An aspartate sits on a helix of our target, a bacterial DUF6876 domain-containing protein, in a site otherwise rich in leucines and aromatic rings. Against it we set a nanobody of 116 residues. Every structure here, and every conclusion about binding, comes from computation rather than measurement.

The target reads: MKGHKMHLEIQDLSQFTGTQYWYKNSLFPGYTYTDGVKYVATQANAYWLMDAILSHQLIPKVKRELFQQWTLTLTENSAAVLVCDDGNDNVVMQIHIAFTDFPLSEIKMYLTNKVLLLPSEY

The starting nanobody reads: EVQLVESGGGLVQAGGSLRLFCAASGFTLGNSLVAWLRQAPGKRREWVALILGGGLKVYADSVKDRFTISRDNAKNTVSLQMNSLKPEDTAIYFCARTDQNGEALWGQGTQVTVSS

Folding the sequences together gives this model.
């Protein structure tokens, strides 16, 4: 199915209060993700977002942060900014995304103990 | 049939350059992530560079400033320009992509050998 339409609403995320399974990332298998992250990735065609977050763990200043909050925020002209902070309002890295069709204006994910999860699952 | 096929490998002297290509057939790369990884003899496969549909590029520290990843959607390819090659760059180079279901598709690999 190659549909361009994505179905994801912010209220769909609140159902994920924990996870039953931990899934290995195919390209970065030292990392896993939760049921909630898998839902976002499949419903929003957003495995690219997971791979963007996990690939930046190769950068030492990112990797050394034990708790990471990753926020994707849509901007004008279908662009976005992806920001990593340490959970205390200290920005570690900010990344410009030239184009995305992500369906929500904002989404947050946490990375801790090599697990990518939604805030509602923390 | 859905495939990734690498090409452009070969033997090169240290300090030289090579350009690798990853060609997709049976599907369109579009905005999907494409990664280059490599595996040297006796070592684990390590990632080298990746490109996302939004134009974001990430490089391993060991190749930063020497390698450049590029996407050509008109040709349905991703390329890796490798400059200032060193003997430690000797490896089989693979391209891979993540599909819409989070599953990886791998190419067969192309050998790069850098002589000192």

Numbering runs sequentially along each chain, without an antibody scheme. That aspartate is the target's D51, and its helix also carries Y47, W48, A52, S55 and H56. A target loop supplies S26, L27 and F28. The nanobody lays CDR2 along the helix, CDR1 and CDR3 around D51, and its framework W47 and W106 against the loop. Each round mutates the best design so far, which we call the parent.

We begin with A96S, at the base of CDR3, where the alanine grazes the target's L27. Computed binding goes down. No reliable pose emerges, so we can only suppose that a hydroxyl is unwelcome beside that leucine.

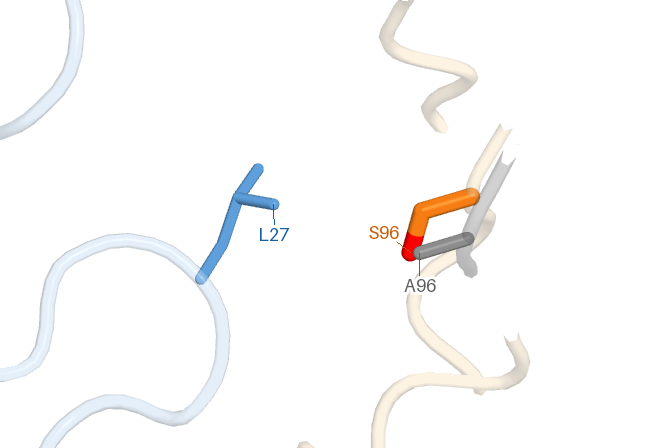
A96S near the target's L27, with the old side chain in gray, the new one in orange and target residues in blue. Here and below, any dashes link polar atoms that lie close in one sampled model; the discussion ignores those that don't recur across predictions.

Next is T98S, also in CDR3, where the threonine hydrogen-bonds to the target's D51. Predicted affinity is about the same. Serine keeps the bond and rests against the target's L27, so the methyl group seems dispensable. The parent stays.

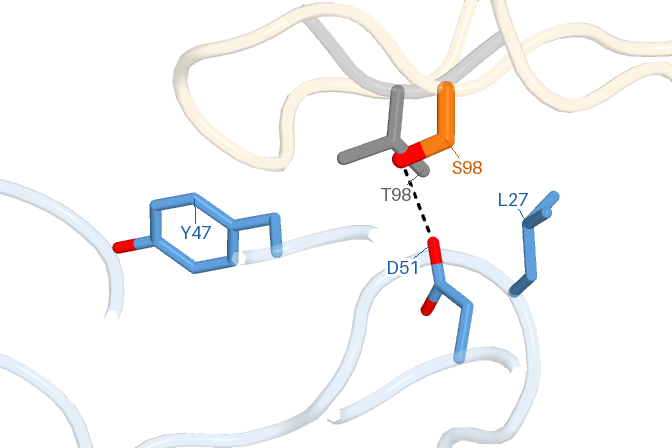
T98S with the target's L27, Y47 and D51.

A104K replaces a CDR3 alanine that lightly touches the target's S26 and L27. It is predicted to weaken binding, and the complex has no dependable pose. A long, charged side chain may fit poorly against this loop.

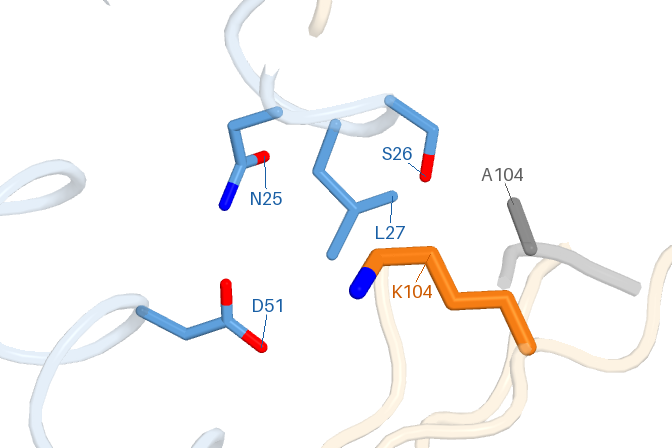
A104K beside the target's N25, S26, L27 and D51.

In CDR2 we try L50R, at a leucine that lies against the target's S55. The mutation is predicted to destabilize the complex. The pose is uncertain, but with the target's F28 and L58 nearby, the charge plausibly lands in greasy surroundings.

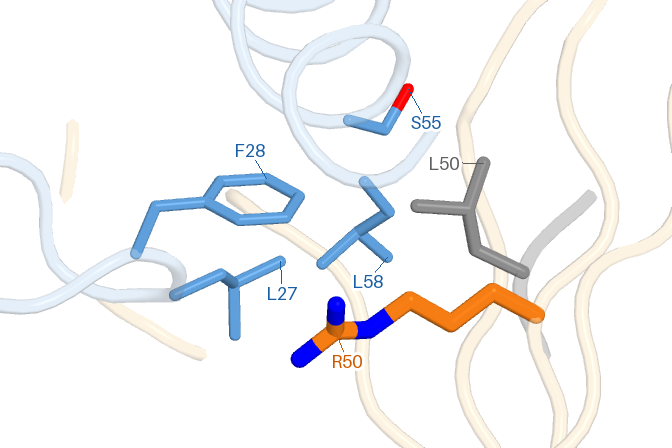
L50R among the target's L27, F28, S55 and L58.

L33R makes the same swap in CDR1, where the leucine contacts the target's L27 and D51. Predicted affinity is lower, again without a trustworthy pose. A nearby acid does not guarantee a salt bridge, and arginine may be too long for this spot.

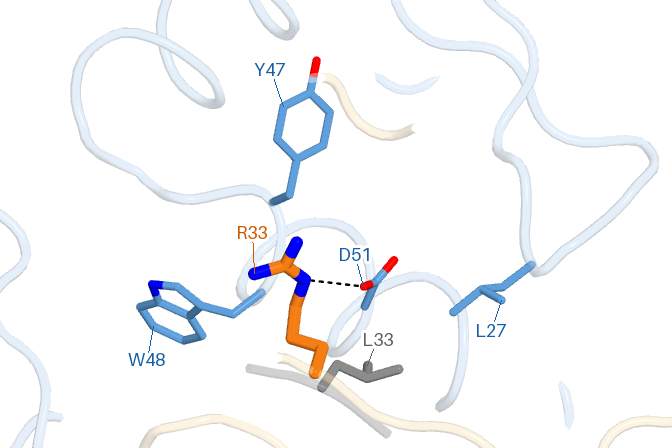
L33R with the target's L27, Y47, W48 and D51.

Now A35L, T98Y and D99E arrive together. In CDR1, A35 brushes the target's L27; in CDR3, T98 bonds to the target's D51 and D99 has no steady partner. Computed binding goes down sharply, and no clear pose remains. Crowding is a reasonable guess, though we cannot single out a mutation. We still have our starting design.

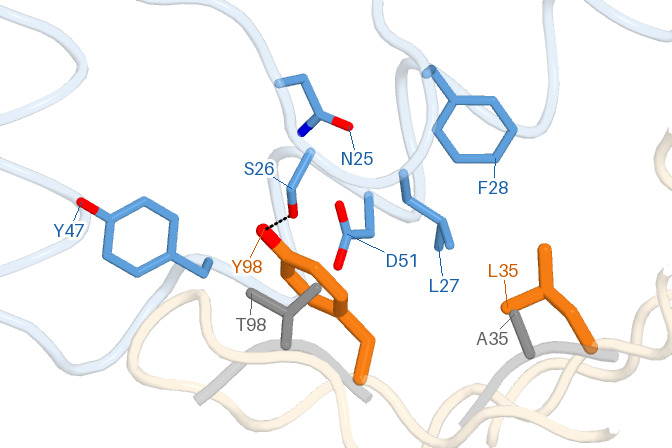
T98Y and A35L near the target's S26, L27, F28, Y47 and D51.

N101D alters a CDR3 asparagine that just reaches the target's Y47. It is predicted to be tolerated, with no real gain. The aspartate forms a salt bridge with the target's K2, and the nanobody's T98 settles against D51. An exposed ion pair may barely repay the water it displaces. We leave it behind.

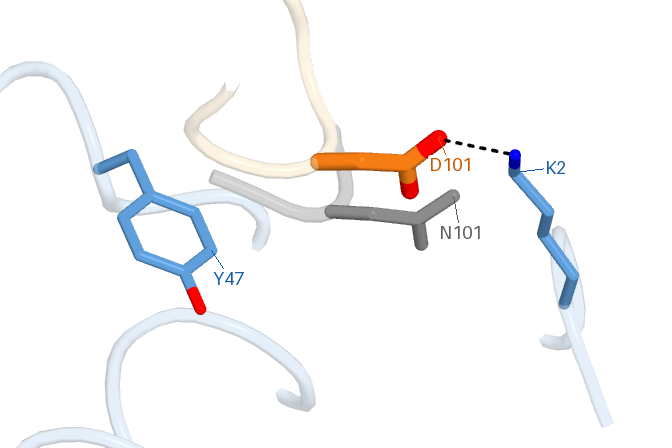
N101D with the target's K2 and Y47.

Back in CDR2, L56E replaces a leucine resting on the target's H56 and I95. This is predicted to strengthen binding, and it becomes the parent. The glutamate keeps the I95 contact but loses the one to H56, so the contacts do not explain the gain. Perhaps this position favors a polar tip.

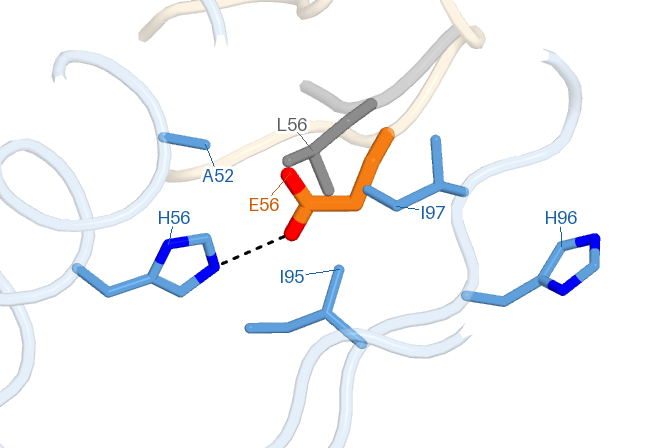
L56E near the target's A52, H56, I95, H96 and I97.

Close by, V58I lengthens a valine that in this parent touches the target's H56 and I59. Computed binding goes up, and we keep it. Isoleucine reaches the target's S55 and L58 as well. The extra carbon probably fills space along the helix, outweighing the contacts lost between the nanobody's W47 and the target's F28, and between the nanobody's D61 and the target's P60.

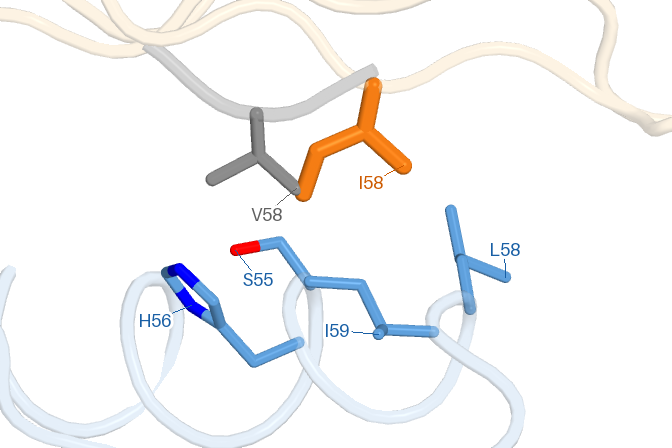
V58I against the target's S55, H56, L58 and I59.

T98M and Q100R change CDR3 together. The threonine touches and hydrogen-bonds to the target's D51, while the glutamine skims the target's Y47. The pair is predicted to be advantageous and is carried forward. Methionine gives up the bond but spreads across the target's S26, L27 and D51, and arginine lightly meets N45 and Y47. The nanobody's W47 now leans on L27 and F28, and its A104 on L27. Better packing on the loop may be the reason, but we cannot divide the credit.

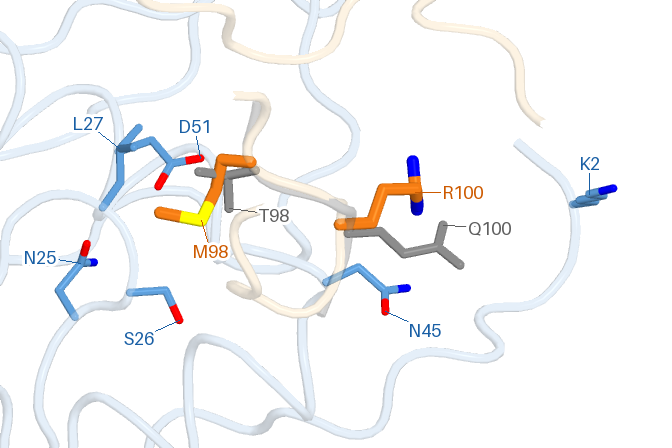
T98M and Q100R with the target's S26, L27, N45 and D51.

N101Y puts a ring where the nanobody's asparagine has only faint contact with the target's Y47. Predicted affinity is lower. The tyrosine rests on the target's N45 without forming a hydrogen bond, which may be too little return for its bulk. The parent is unchanged.

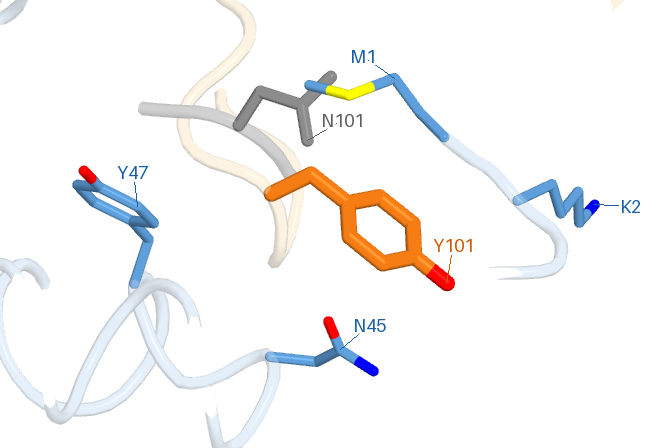
N101Y near the target's M1, K2, N45 and Y47.

The next round combines S32D in CDR1 with D99N and N101Y in CDR3. Neither S32 nor D99 has a steady target contact, and N101 still grazes the target's Y47. Together they are predicted to stabilize the complex, and all three enter the parent.

Y101 now hydrogen-bonds to the target's H4 and lies against H4 and N45. N99 brushes the target's Y47 and D51, while D32 finds no steady partner. The nanobody's R100 gains contact with N45 and hydrogen bonds to the backbone of N45 and Y47, as G102 and A104 let go of the S26–L27 loop. CDR3 appears to have shifted, perhaps helped by removing an acid near D51. Since tyrosine alone lowered computed binding, its value seems to depend on its companions.

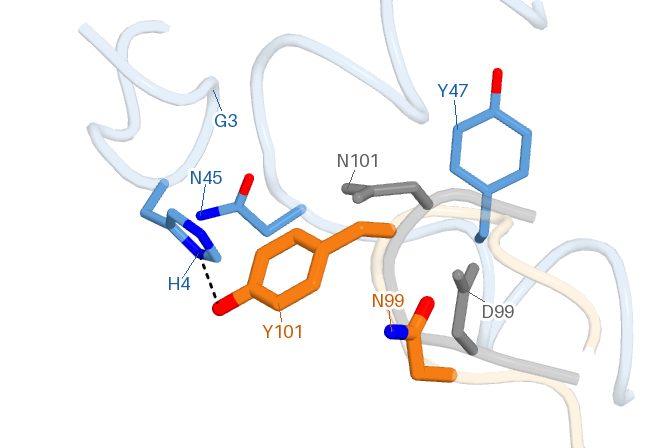
N101Y and D99N with the target's G3, H4, N45 and Y47.

Then comes R100P. The arginine contacts the target's N45 and W48, bonds to the backbone of N45 and Y47, and forms a salt bridge with the target's D101. The mutation is predicted to be very damaging. Only the backbone bond to Y47 survives. Proline has neither charge nor reach, and it may also constrain CDR3.

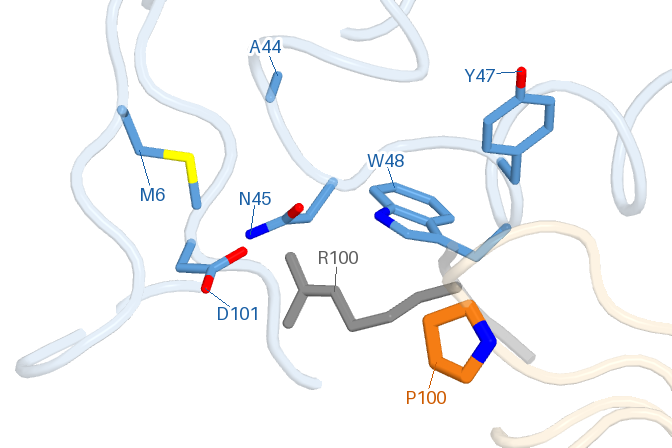
R100P among the target's N45, Y47, W48 and D101.

L52R takes us to a CDR2 leucine that now sits loosely by the target's A52, S55 and H56. Computed binding goes down. Arginine presses on A52 but finds no acid to pair with, so it probably pays to bring a charge against the helix.

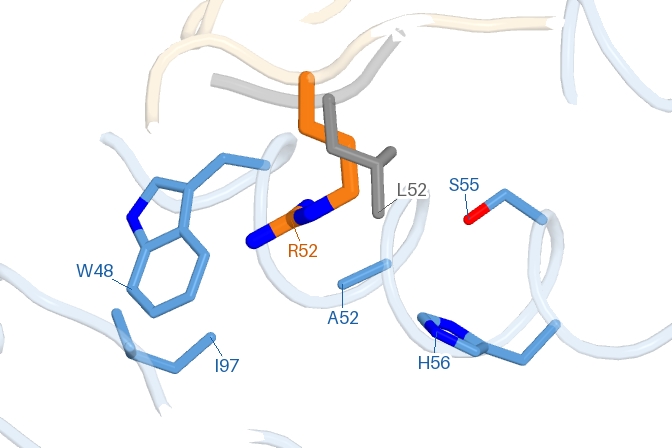
L52R beside the target's W48, A52, S55, H56 and I97.

L52Y tries an aromatic ring in place of the same lightly touching leucine. It is predicted to weaken binding greatly. Yet tyrosine lies against the target's A52 and H56 and hydrogen-bonds to S55 and the backbone of A52. Its neighbors suffer: the nanobody's L50 loses the target's L58, and its E56 loses a contact it has in this parent with H56. Both larger residues may wedge CDR2 out of place, so leucine stays.

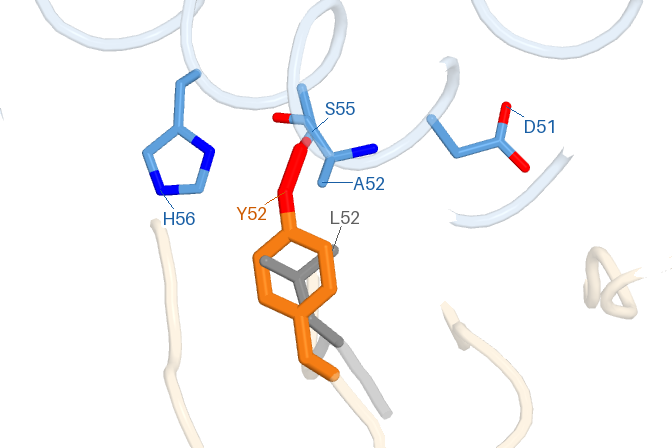
L52Y with the target's D51, A52, S55 and H56.

Y101L swaps out the CDR3 tyrosine that bonds to the target's H4 and rests on H4 and N45. Predicted affinity is much lower. Leucine barely reaches the target's N45 and Y47, and the nanobody's R100 stops packing against N45. In this arrangement of CDR3, the ring and its hydroxyl seem to matter more than greasiness alone.

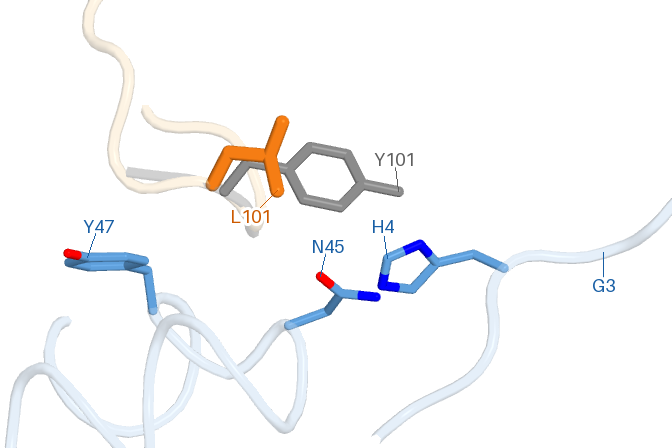
Y101L near the target's G3, H4, N45 and Y47.

With M98K we change a CDR3 methionine that in this parent lies on the target's S26 and L27. Computed binding goes up, giving us a new parent. Lysine keeps the L27 contact, runs alongside D51 and forms a salt bridge with it. The likely advantage is a side chain that serves both neighbors, with a carbon stem for the leucine and a positive tip for the aspartate.

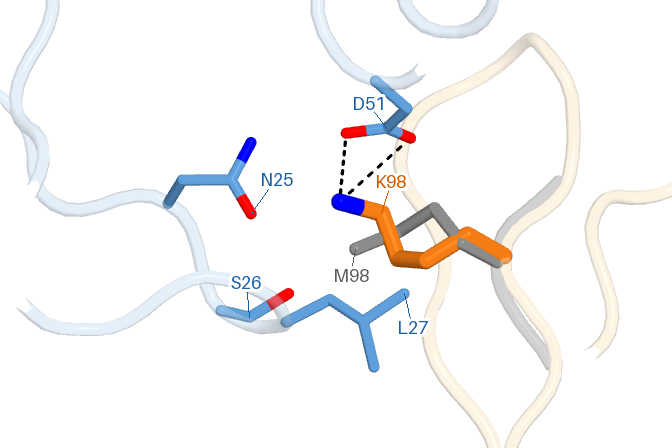
M98K with the target's N25, S26, L27 and D51.

On this parent we revisit R100P, with the arginine still holding the target's N45, the Y47 backbone and D101. It is predicted to destabilize the complex severely. Proline touches the target's W48 and makes backbone bonds with Y47 and W48, and the nanobody's K98 gains a bond to S26. But the N45 contacts and the D101 salt bridge vanish, and the nanobody's L33 and K98 no longer pack on D51. Backbone bonds apparently cannot replace the arginine side chain.

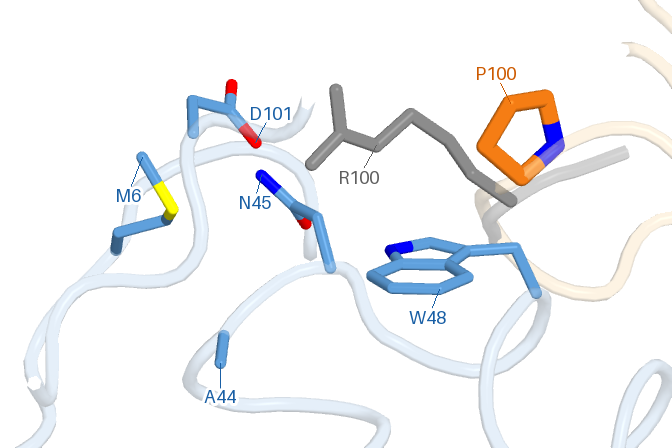
R100P among the target's M6, A44, N45, W48 and D101.

The best design overall therefore carries S32D, L56E, V58I, T98K, D99N, Q100R and N101Y. Its predicted affinity is far higher than at the start, and its interface is modelled with confidence.

Its sequence is: EVQLVESGGGLVQAGGSLRLFCAASGFTLGNDLVAWLRQAPGKRREWVALILGGGEKIYADSVKDRFTISRDNAKNTVSLQMNSLKPEDTAIYFCARKNRYGEALWGQGTQVTVSS

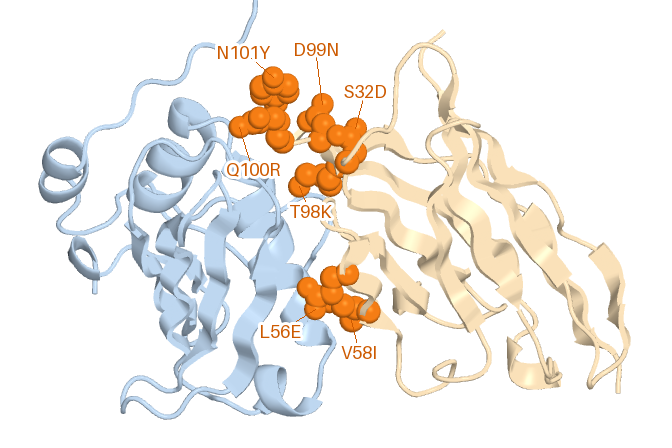
The final complex, with the target in pale blue, the nanobody in pale orange and side chains that differ from the start as orange spheres.

So what does this target want? In CDR3, the predictions favor lysine at 98, lying across the target's L27 and pairing with D51, and arginine at 100, holding the target's N45 and pairing with its D101. They favor tyrosine at 101 against the target's H4 and N45, though that gain appears only alongside D32 and N99.

Along the helix, they favor isoleucine at the nanobody's 58 and glutamate at its 56, which in the final model touches the target's I95 and hydrogen-bonds to H56. The nanobody's L33, W47, L50 and W106 supply hydrophobic contact around the target's L27, F28, D51 and L58.

The predictions argue against arginine at the nanobody's 33, 50 or 52, tyrosine at 52, serine at 96, lysine at 104, proline at 100 and leucine at 101. They reward positive charge where it can reach an acid, and added bulk only where the neighboring contacts can accommodate it.